# A helical minibinder on the surface of an inorganic pyrophosphatase

A histidine on a helix of the inorganic pyrophosphatase from Taibaiella stood out at this binding site, where loop and helix side chains of a 67-residue minibinder converged on its ring. Acidic residues lay to one side of it, and the site continued across neighboring strands and a loop. None of the binders was made or assayed, so all structures and binding effects are predictions.

Target sequence: MQFNPWHTVSYGDPSGDIVNGIIEIPKGSRAKYELNKETGLLMLDRVLYSSVYYPANYGFIPQTYCDDGDPLDILILSQIDIQPLCMVPAKIIGVMRMLDQGEADDKLIAVCANDMSVAHINDISEMPAHFLAETRQFFEEYKVLEKKVVKIEEFQGAKLAKKIFQHAINDYNEKIRPTL

Starting binder: QKLFTQEEIEEFAEFDDDEYSDEKYERALAFSKKAKANVDKLTDAEKKAYLNALSYARFARKYRRKQ

Computed backbone of the complex, before any changes:
């Protein structure tokens, strides 16, 4: 198989302690880049309609699969914006559970393991409440001018987040890996 | 008038994968299907239960296929 960021790159530690995230959208960006599954390139899906900016680096965990047909999404906290397609070792600290147009959509929250400003954080309960409030507001607002509804239902800690990660690995191995 | 009984909501109030059960799997599927069809009418507790039922069904799916 030729290089593909979803299929030919490892997710890292199967326990979920340190995983590899592939960045699609840098912190602070209004450019919604998405992995094109057929080509392995990032595709500019759109410029966000609203004057809002991604609150953290955003991407996916390779070799994972969710019920929406996509790899598991991850937000990776760092003091810097990280280049698209960069592989980042990330410590899972939590999960943001949301309904996007009524469909369940989990996004893991992690810290960049190689960034000393955040590497000490082990659970989302250690995060400033204002960060969680800003993240909630971004995801609930960023599609408003598209007339789409997103509701963040809860933030949960690392324990549930790692179980969601493990489910996504299992689904990839059962539904995707055999087709490759 | 209510979409779900309190017992149904409480079964999925928290995510719990300590036990696999064919019966709980079927209840999770049924809960999730009804919740999805009525998503605009769900209370906060019902939305949380919906997410947990989906997660349980995903967990349980693994054990069902191996049997």
């Amino acid at each position: 198989m030729q290089f593909n960021p979803w299929h030919t790159v490892s997710y890292g530690d199967p326990s979920g302690d340190i995983v590899n995230g592939i960045i699609e959208i840098p912190k602070g960006s209004r450019a919604k880049y998405e992995l094109n599954k057929e080509t392995g390139l990032l595709m500019l899906d759109r410029v966000l309609y609203s004057s809002v900016y991604y609150p953290a680096n955003y991407g996916f965990i390779p070799q994972t699969y969710c019920d929406d047909g996509d790899p598991l999404d991850i937000l990776i906290l760092s003091q810097i914006d990280i280049q698209p397609l960069c592989m980042v070792p990330a410590k899972i600290i939590g999960v943001m559970r949301m309904l996007d147009q009524g469909e369940a959509d989990d996004k893991l929250i992690a810290v960049c393991a190689n960034d000393m400003s955040v590497a000490h954080i082990n659970d989302i309960s250690e995060m400033p409440a204002h960060f969680l409030a800003e993240t909630r507001q971004f995801f609930e607002e960023y599609k408003v001018l598209e007339k789409k509804v997103v509701k963040i239902e809860e933030f949960q800690g690392a324990k549930l987040a790692k179980k969601i990660f493990q489910h996504a690995i299992n689904d990839y191995n059962e539904k995707i890996r055999p087709t490759l | 008038q209510k979409l779900f009984t309190q017992e149904e909501i409480e079964e999925f109030a928290e995510f719990d994968d300590d036990e696999y059960s064919d019966e709980k799997y079927e209840r999770a599927l049924a809960f999730s299907k009804k919740a999805k069809a009525n998503v605009d009418k769900l209370t906060d507790a019902e939305k949380k239960a919906y997410l947990n039922a989906l997660s349980y069904a995903r967990f349980a799916r693994k054990y069902r296929r191996k049997q």

The binder's helix 3 supplied most of the starting contacts, running from target R97, L99 and E153 on the strands to H167 and D171 on the helix. Each mutant was built from the reference, the best design so far, and its mutations were carried forward only if it improved on that design.

## The helical face around H167

F15L was flagged for a predicted gain in affinity. In a binder loop, F15 had rested against target L160, K163 and H167. The smaller leucine kept L160 and K163 but released H167, which formed a hydrogen bond with binder D17. Removing the ring may have made room for that polar contact. This mutant became the reference.

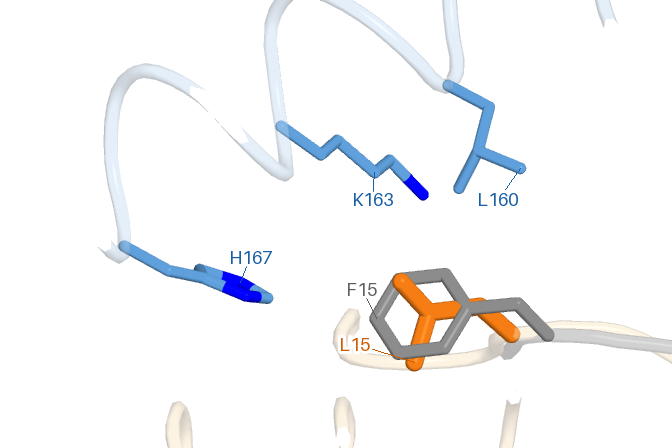
F15L beside target L160, K163 and H167, with the old side chain gray, the new one orange and target residues blue. Dashes in these pictures mark polar contacts in a single prediction; only those that persist from model to model count as bonds in the text.

With L54M and F59L in place, the binder was predicted to bind far more loosely. In helix 3, L54 had only grazed target A104, while F59 had lain against H167. The mutant could not be placed reliably on the target. Losing aromatic contact with the histidine was a plausible cause, but the two mutations could not be separated.

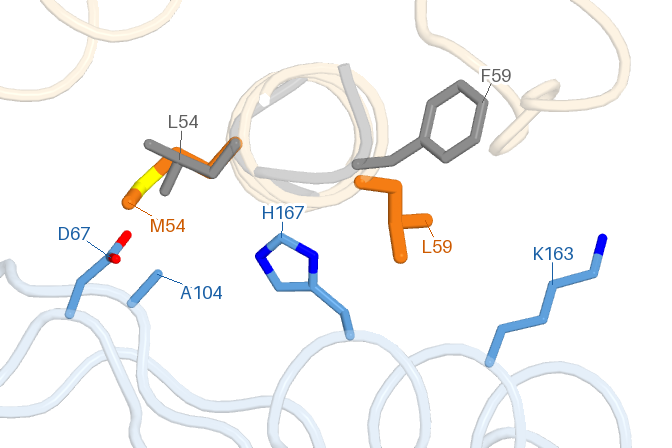
L54M and F59L with target D67, A104, K163 and H167.

The R58K change hurt predicted binding. Binder R58, in helix 3, had formed salt bridges with target D67 and D171 and also leaned against H167 and D171. Lysine kept the bridges but lost the packing, and binder D17 lost its hydrogen bond to H167. In this setting, arginine's broad, flat guanidinium group apparently offered something beyond charge.

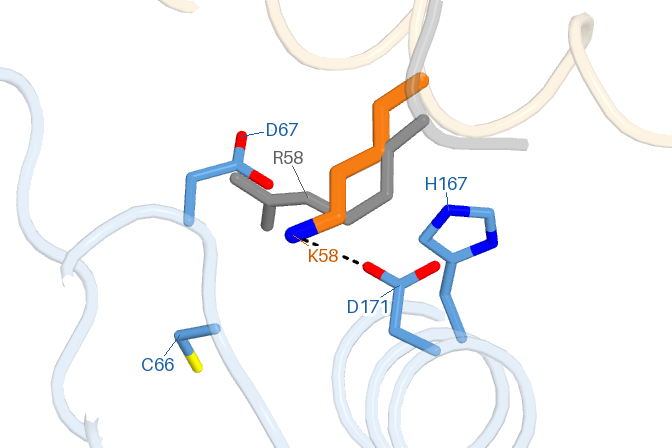
R58K with target D67, H167 and D171.

The pair L15Q and Y50P was flagged for a large predicted loss of affinity. Binder L15 had touched target L160 and K163, and Y50 had covered L99. No dependable complex emerged. Glutamine made a nonpolar contact position polar, while proline, lacking a backbone NH, could have disrupted helix 3. Either might have been responsible.

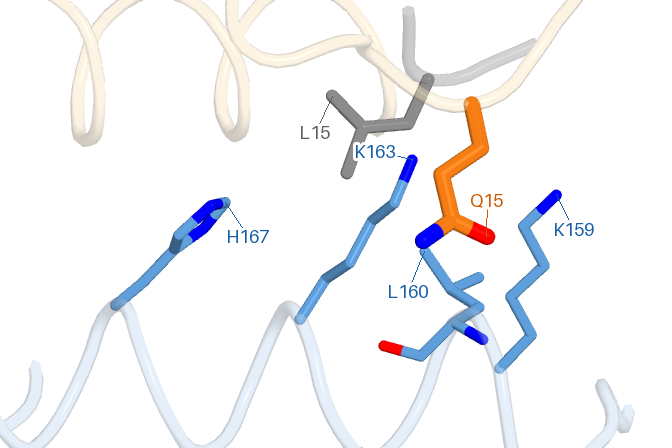
L15Q near target L160, K163 and H167, with the mutant laid onto the earlier design's pose.

## The G102 loop and the acidic patch

With V39Y, the binder was predicted to hold the target more loosely. Binder V39, in helix 2, had sat against target G102. Tyrosine reached L99 as well, and binder Y50 gained a hydrogen bond to the G102 backbone. Across the interface, binder F59 picked up K163 and I164, but L15 left K163 and D17 lost its bond to H167. The added contacts did not amount to an overall benefit.

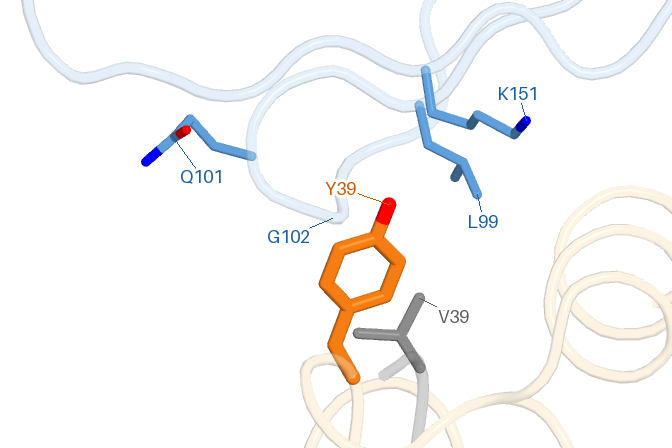
V39Y with target L99, Q101, G102 and K151.

Y50F with R58N greatly hurt predicted binding. Phenylalanine preserved the contact of binder position 50 with target L99. The short, neutral asparagine at 58 still touched H167 but gave up the salt bridges to D67 and D171, and binder K47 lost its bridge to E153. Leaving the aspartates without this partner was the likelier cause, although neither mutation was isolated.

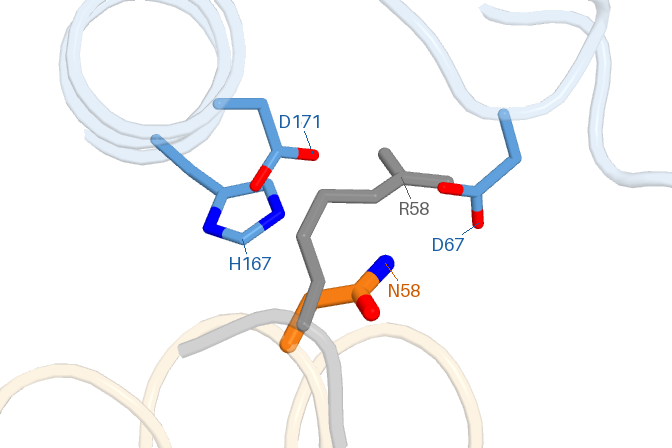
R58N with target D67, H167 and D171.

F59M with R61K drew a flag for a steep predicted loss. Binder F59 had met target H167, and R61, also in helix 3, had bridged D67 and D171 despite the nearby positive charge of K175. The mutant had no trustworthy bound position. Retaining hydrophobicity and charge was not enough, perhaps because side-chain shape mattered at one or both sites.

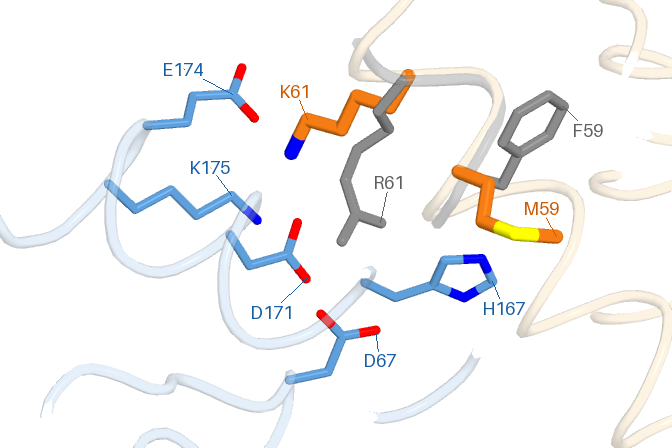
R61K and F59M near target D67, H167 and D171, with the mutant laid onto the earlier design's pose.

Once V39A, L54Y, F59L and R61Q were combined, predicted binding was far weaker. These mutations shortened the side chain facing target G102, added bulk beside A104, removed the ring at H167 and neutralized a partner of D67 and D171. The binding geometry became too uncertain to apportion the loss.

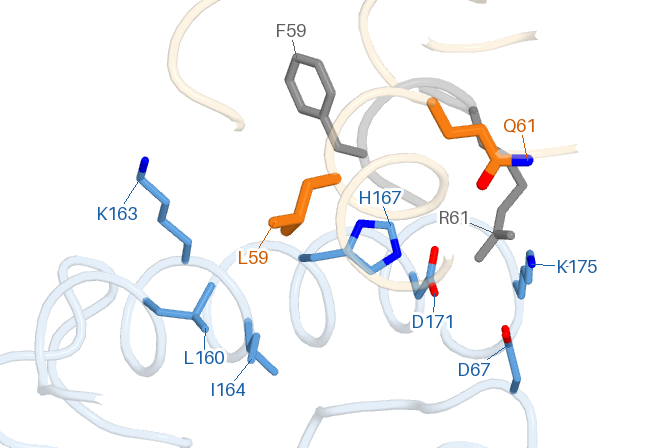
R61Q and F59L with target D67, I164, H167 and D171.

## The strands and the edges of the site

The combination of V39L, K47R, Y50F and L51W badly hurt predicted binding. Binder V39 had contacted target G102, K47 and Y50 had flanked L99, and K47 had also paired with E153. L51 had nestled among R97, A104 and E153. Tryptophan may have been too large for that space, but no reliable complex was available to confirm this or clear the other mutations.

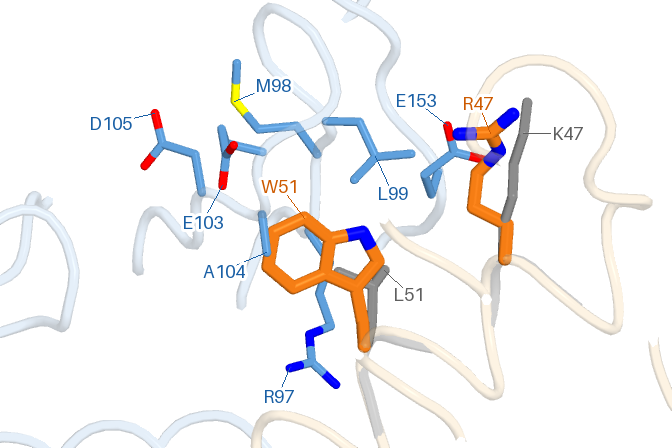
L51W and K47R near target R97, L99, A104 and E153, with the mutant laid onto the earlier design's pose.

K62Y was flagged as roughly neutral for predicted affinity. Late in helix 3, binder K62 had only brushed target N170, whereas tyrosine lay against both H167 and N170. Binder F59 spread onto L160, K163 and I164, but the D17 bond to H167 and the K47 bridge to E153 disappeared. Gains and losses may have canceled, and the reference was unchanged.

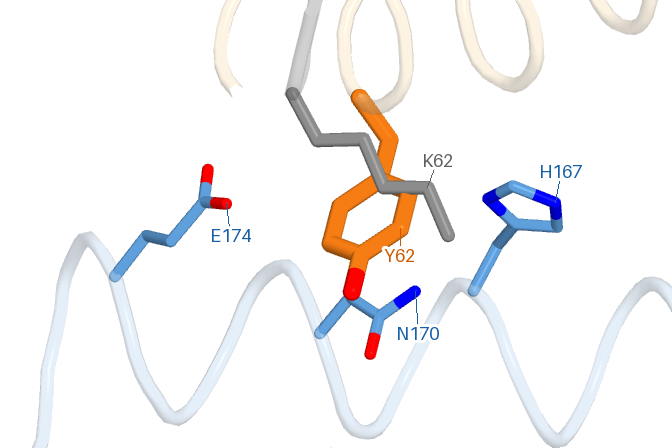
K62Y with target H167, N170 and E174.

With V39A alone, the binder was predicted to bind far more loosely. Alanine still touched target G102, but binder L15 and D17 lost packing against K163, and D17 lost its bond to H167. The local contacts did not explain so large an effect. Valine's extra bulk may have helped position helix 2.

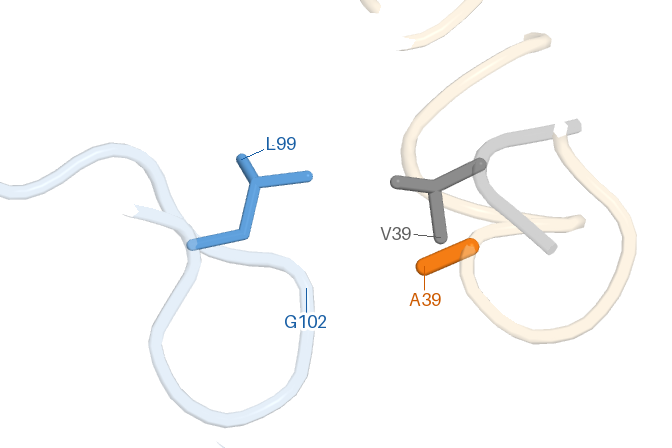
V39A with target L99 and G102.

F59I with R61Y sharply hurt predicted binding, and the mutant found no convincing placement. Isoleucine replaced the ring facing target H167 with a branched chain, while tyrosine removed a positive charge beside D67 and D171. Both were plausible liabilities.

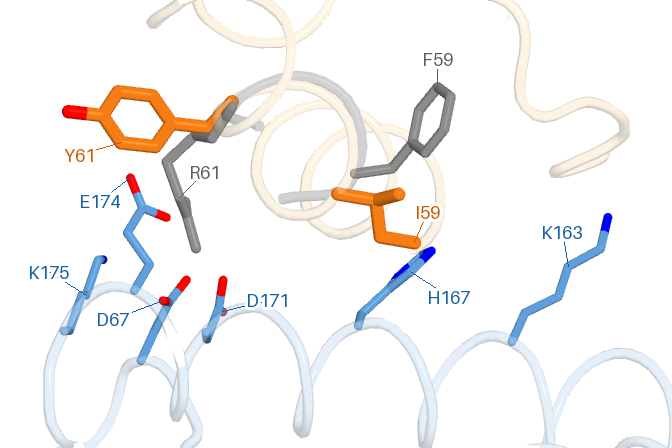
R61Y and F59I near target D67, H167 and D171, with the mutant laid onto the earlier design's pose.

K48N with L51E was flagged for a large predicted loss. Binder K48 had lain against target E154, and L51 against R97, A104 and E153. The complex could not be modelled with confidence. Removing a positive charge and placing a carboxylate beside E153 probably suited this acidic strand poorly.

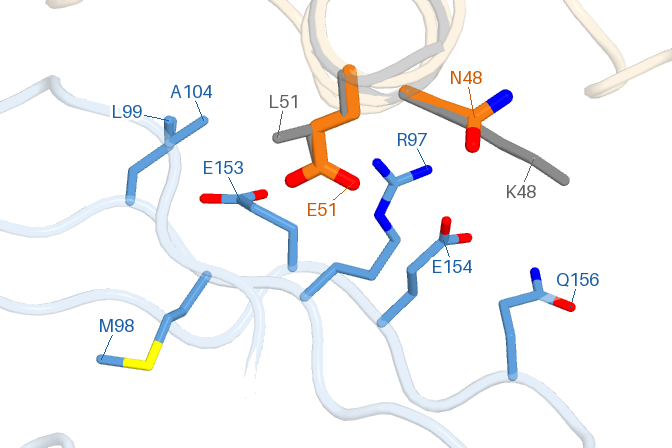
L51E and K48N near target R97, E153 and E154, with the mutant laid onto the earlier design's pose.

## Both ends of the interface and its periphery

Once V39Y, S55T, R58K and K62Y were combined, the binder was predicted to bind more tightly. At one end, binder Y39 covered target L99 and G102, Y50 hydrogen-bonded to the G102 backbone, and L51 gained M98. T55 kept serine's hydrogen bond to R97. At the other end, K58 bridged D67 and D171, while Y62 lay against H167 and N170 and hydrogen-bonded to D171 and E174.

Individually, V39Y and R58K had been unfavorable and K62Y neutral, so their effects evidently depended on context. Y62 may have replaced the H167 packing that R58 had provided, and threonine's methyl group may have helped, but S55T was never examined alone. All four mutations entered the reference.

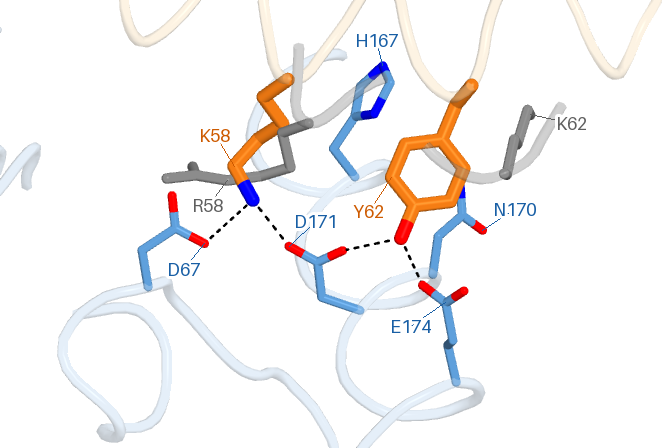
R58K and K62Y with target D67, H167, N170, D171 and E174.

E8Q with R64L helped predicted binding. Neither binder position, in helices 1 and 3 respectively, touched the target consistently before or after, so contacts did not explain the gain. An effect on the binder's own fold was possible. Both mutations were carried forward.

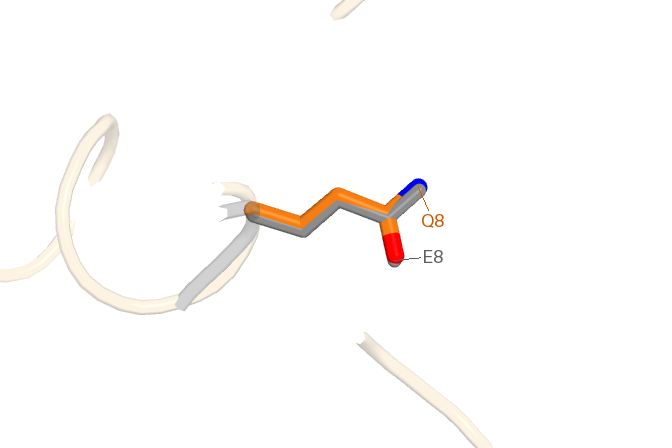
E8Q, with no target residue close enough to be drawn.

## The surface around R97 and L99

K36H with L51A was flagged for a large predicted loss. In helix 2, binder H36 offered target E103 a hydrogen bond in place of lysine's salt bridge. L51 had touched R97, M98, L99, A104 and E153, whereas alanine made only a backbone hydrogen bond to R97. Emptying that space probably mattered, although the weaker charge pairing could have contributed.

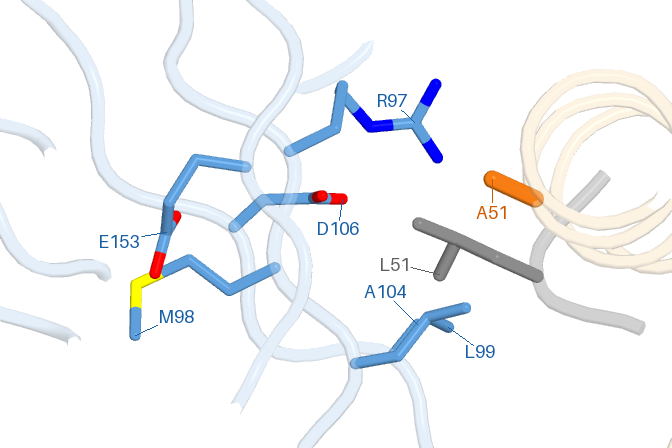
L51A with target R97, M98, L99, A104 and E153.

With Y39V, L54M, T55S and R61E together, predicted binding was far looser. Binder V39 kept target G102 but lost L99, M54 settled against A104, and S55 still bonded to R97. R61, which by then paired with E174, became a glutamate with no lasting target contact, and binder D17 lost packing and a backbone hydrogen bond with K163. Reversing a charge beside acidic residues was a likely liability, though it was not isolated.

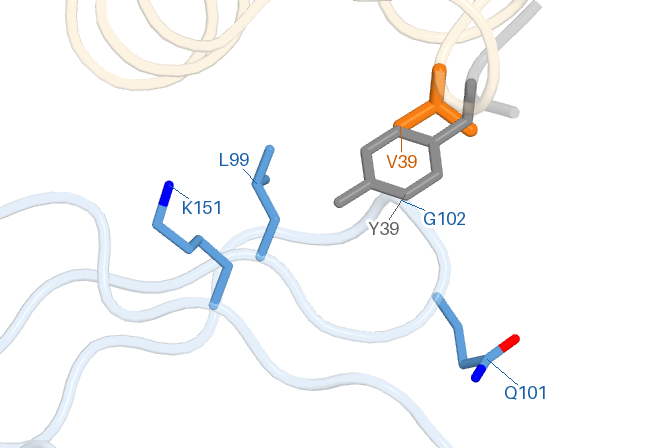
Y39V with target L99, Q101, G102 and K151.

## What the target wanted from a binder

The best design carried E8Q, F15L, V39Y, S55T, R58K, K62Y and R64L. Its interface was modelled with confidence, and it was predicted to bind far better than the starting binder.

Final binder: QKLFTQEQIEEFAELDDDEYSDEKYERALAFSKKAKANYDKLTDAEKKAYLNALTYAKFARYYLRKQ

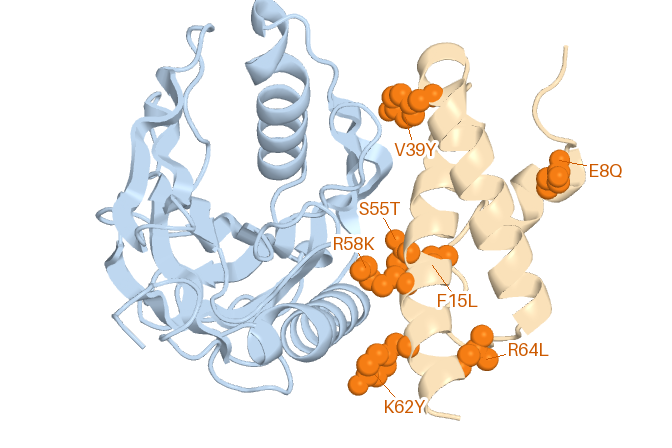
The final complex, with the target pale blue, the binder pale orange and side chains that differ from the start shown as orange spheres.

On the target's strands and loop, the predictions favored leucine at binder position 51, between R97, L99 and E153, and a small hydroxyl side chain at 55 for R97. Y50 covered L99, joined by Y39 when the accompanying mutations were present. Lysines at 36 and 48 complemented target E103 and E154.

On the target's helix, they favored leucine at binder position 15 against L160, aspartate at 17 beside K163, and phenylalanine at 59 across L160, K163, I164 and H167. Positive side chains at 58 and 61 met target D67, D171 and E174. Lysine served at 58 in the combination that included Y62, whereas arginine did better in the earlier reference.

The predictions argued against alanine at 39 and proline within helix 3, and against replacing L51, F59 or R61 or removing the charge at 58. Only the first of these was shown by a single mutation, so the others remained inferences from combined mutants.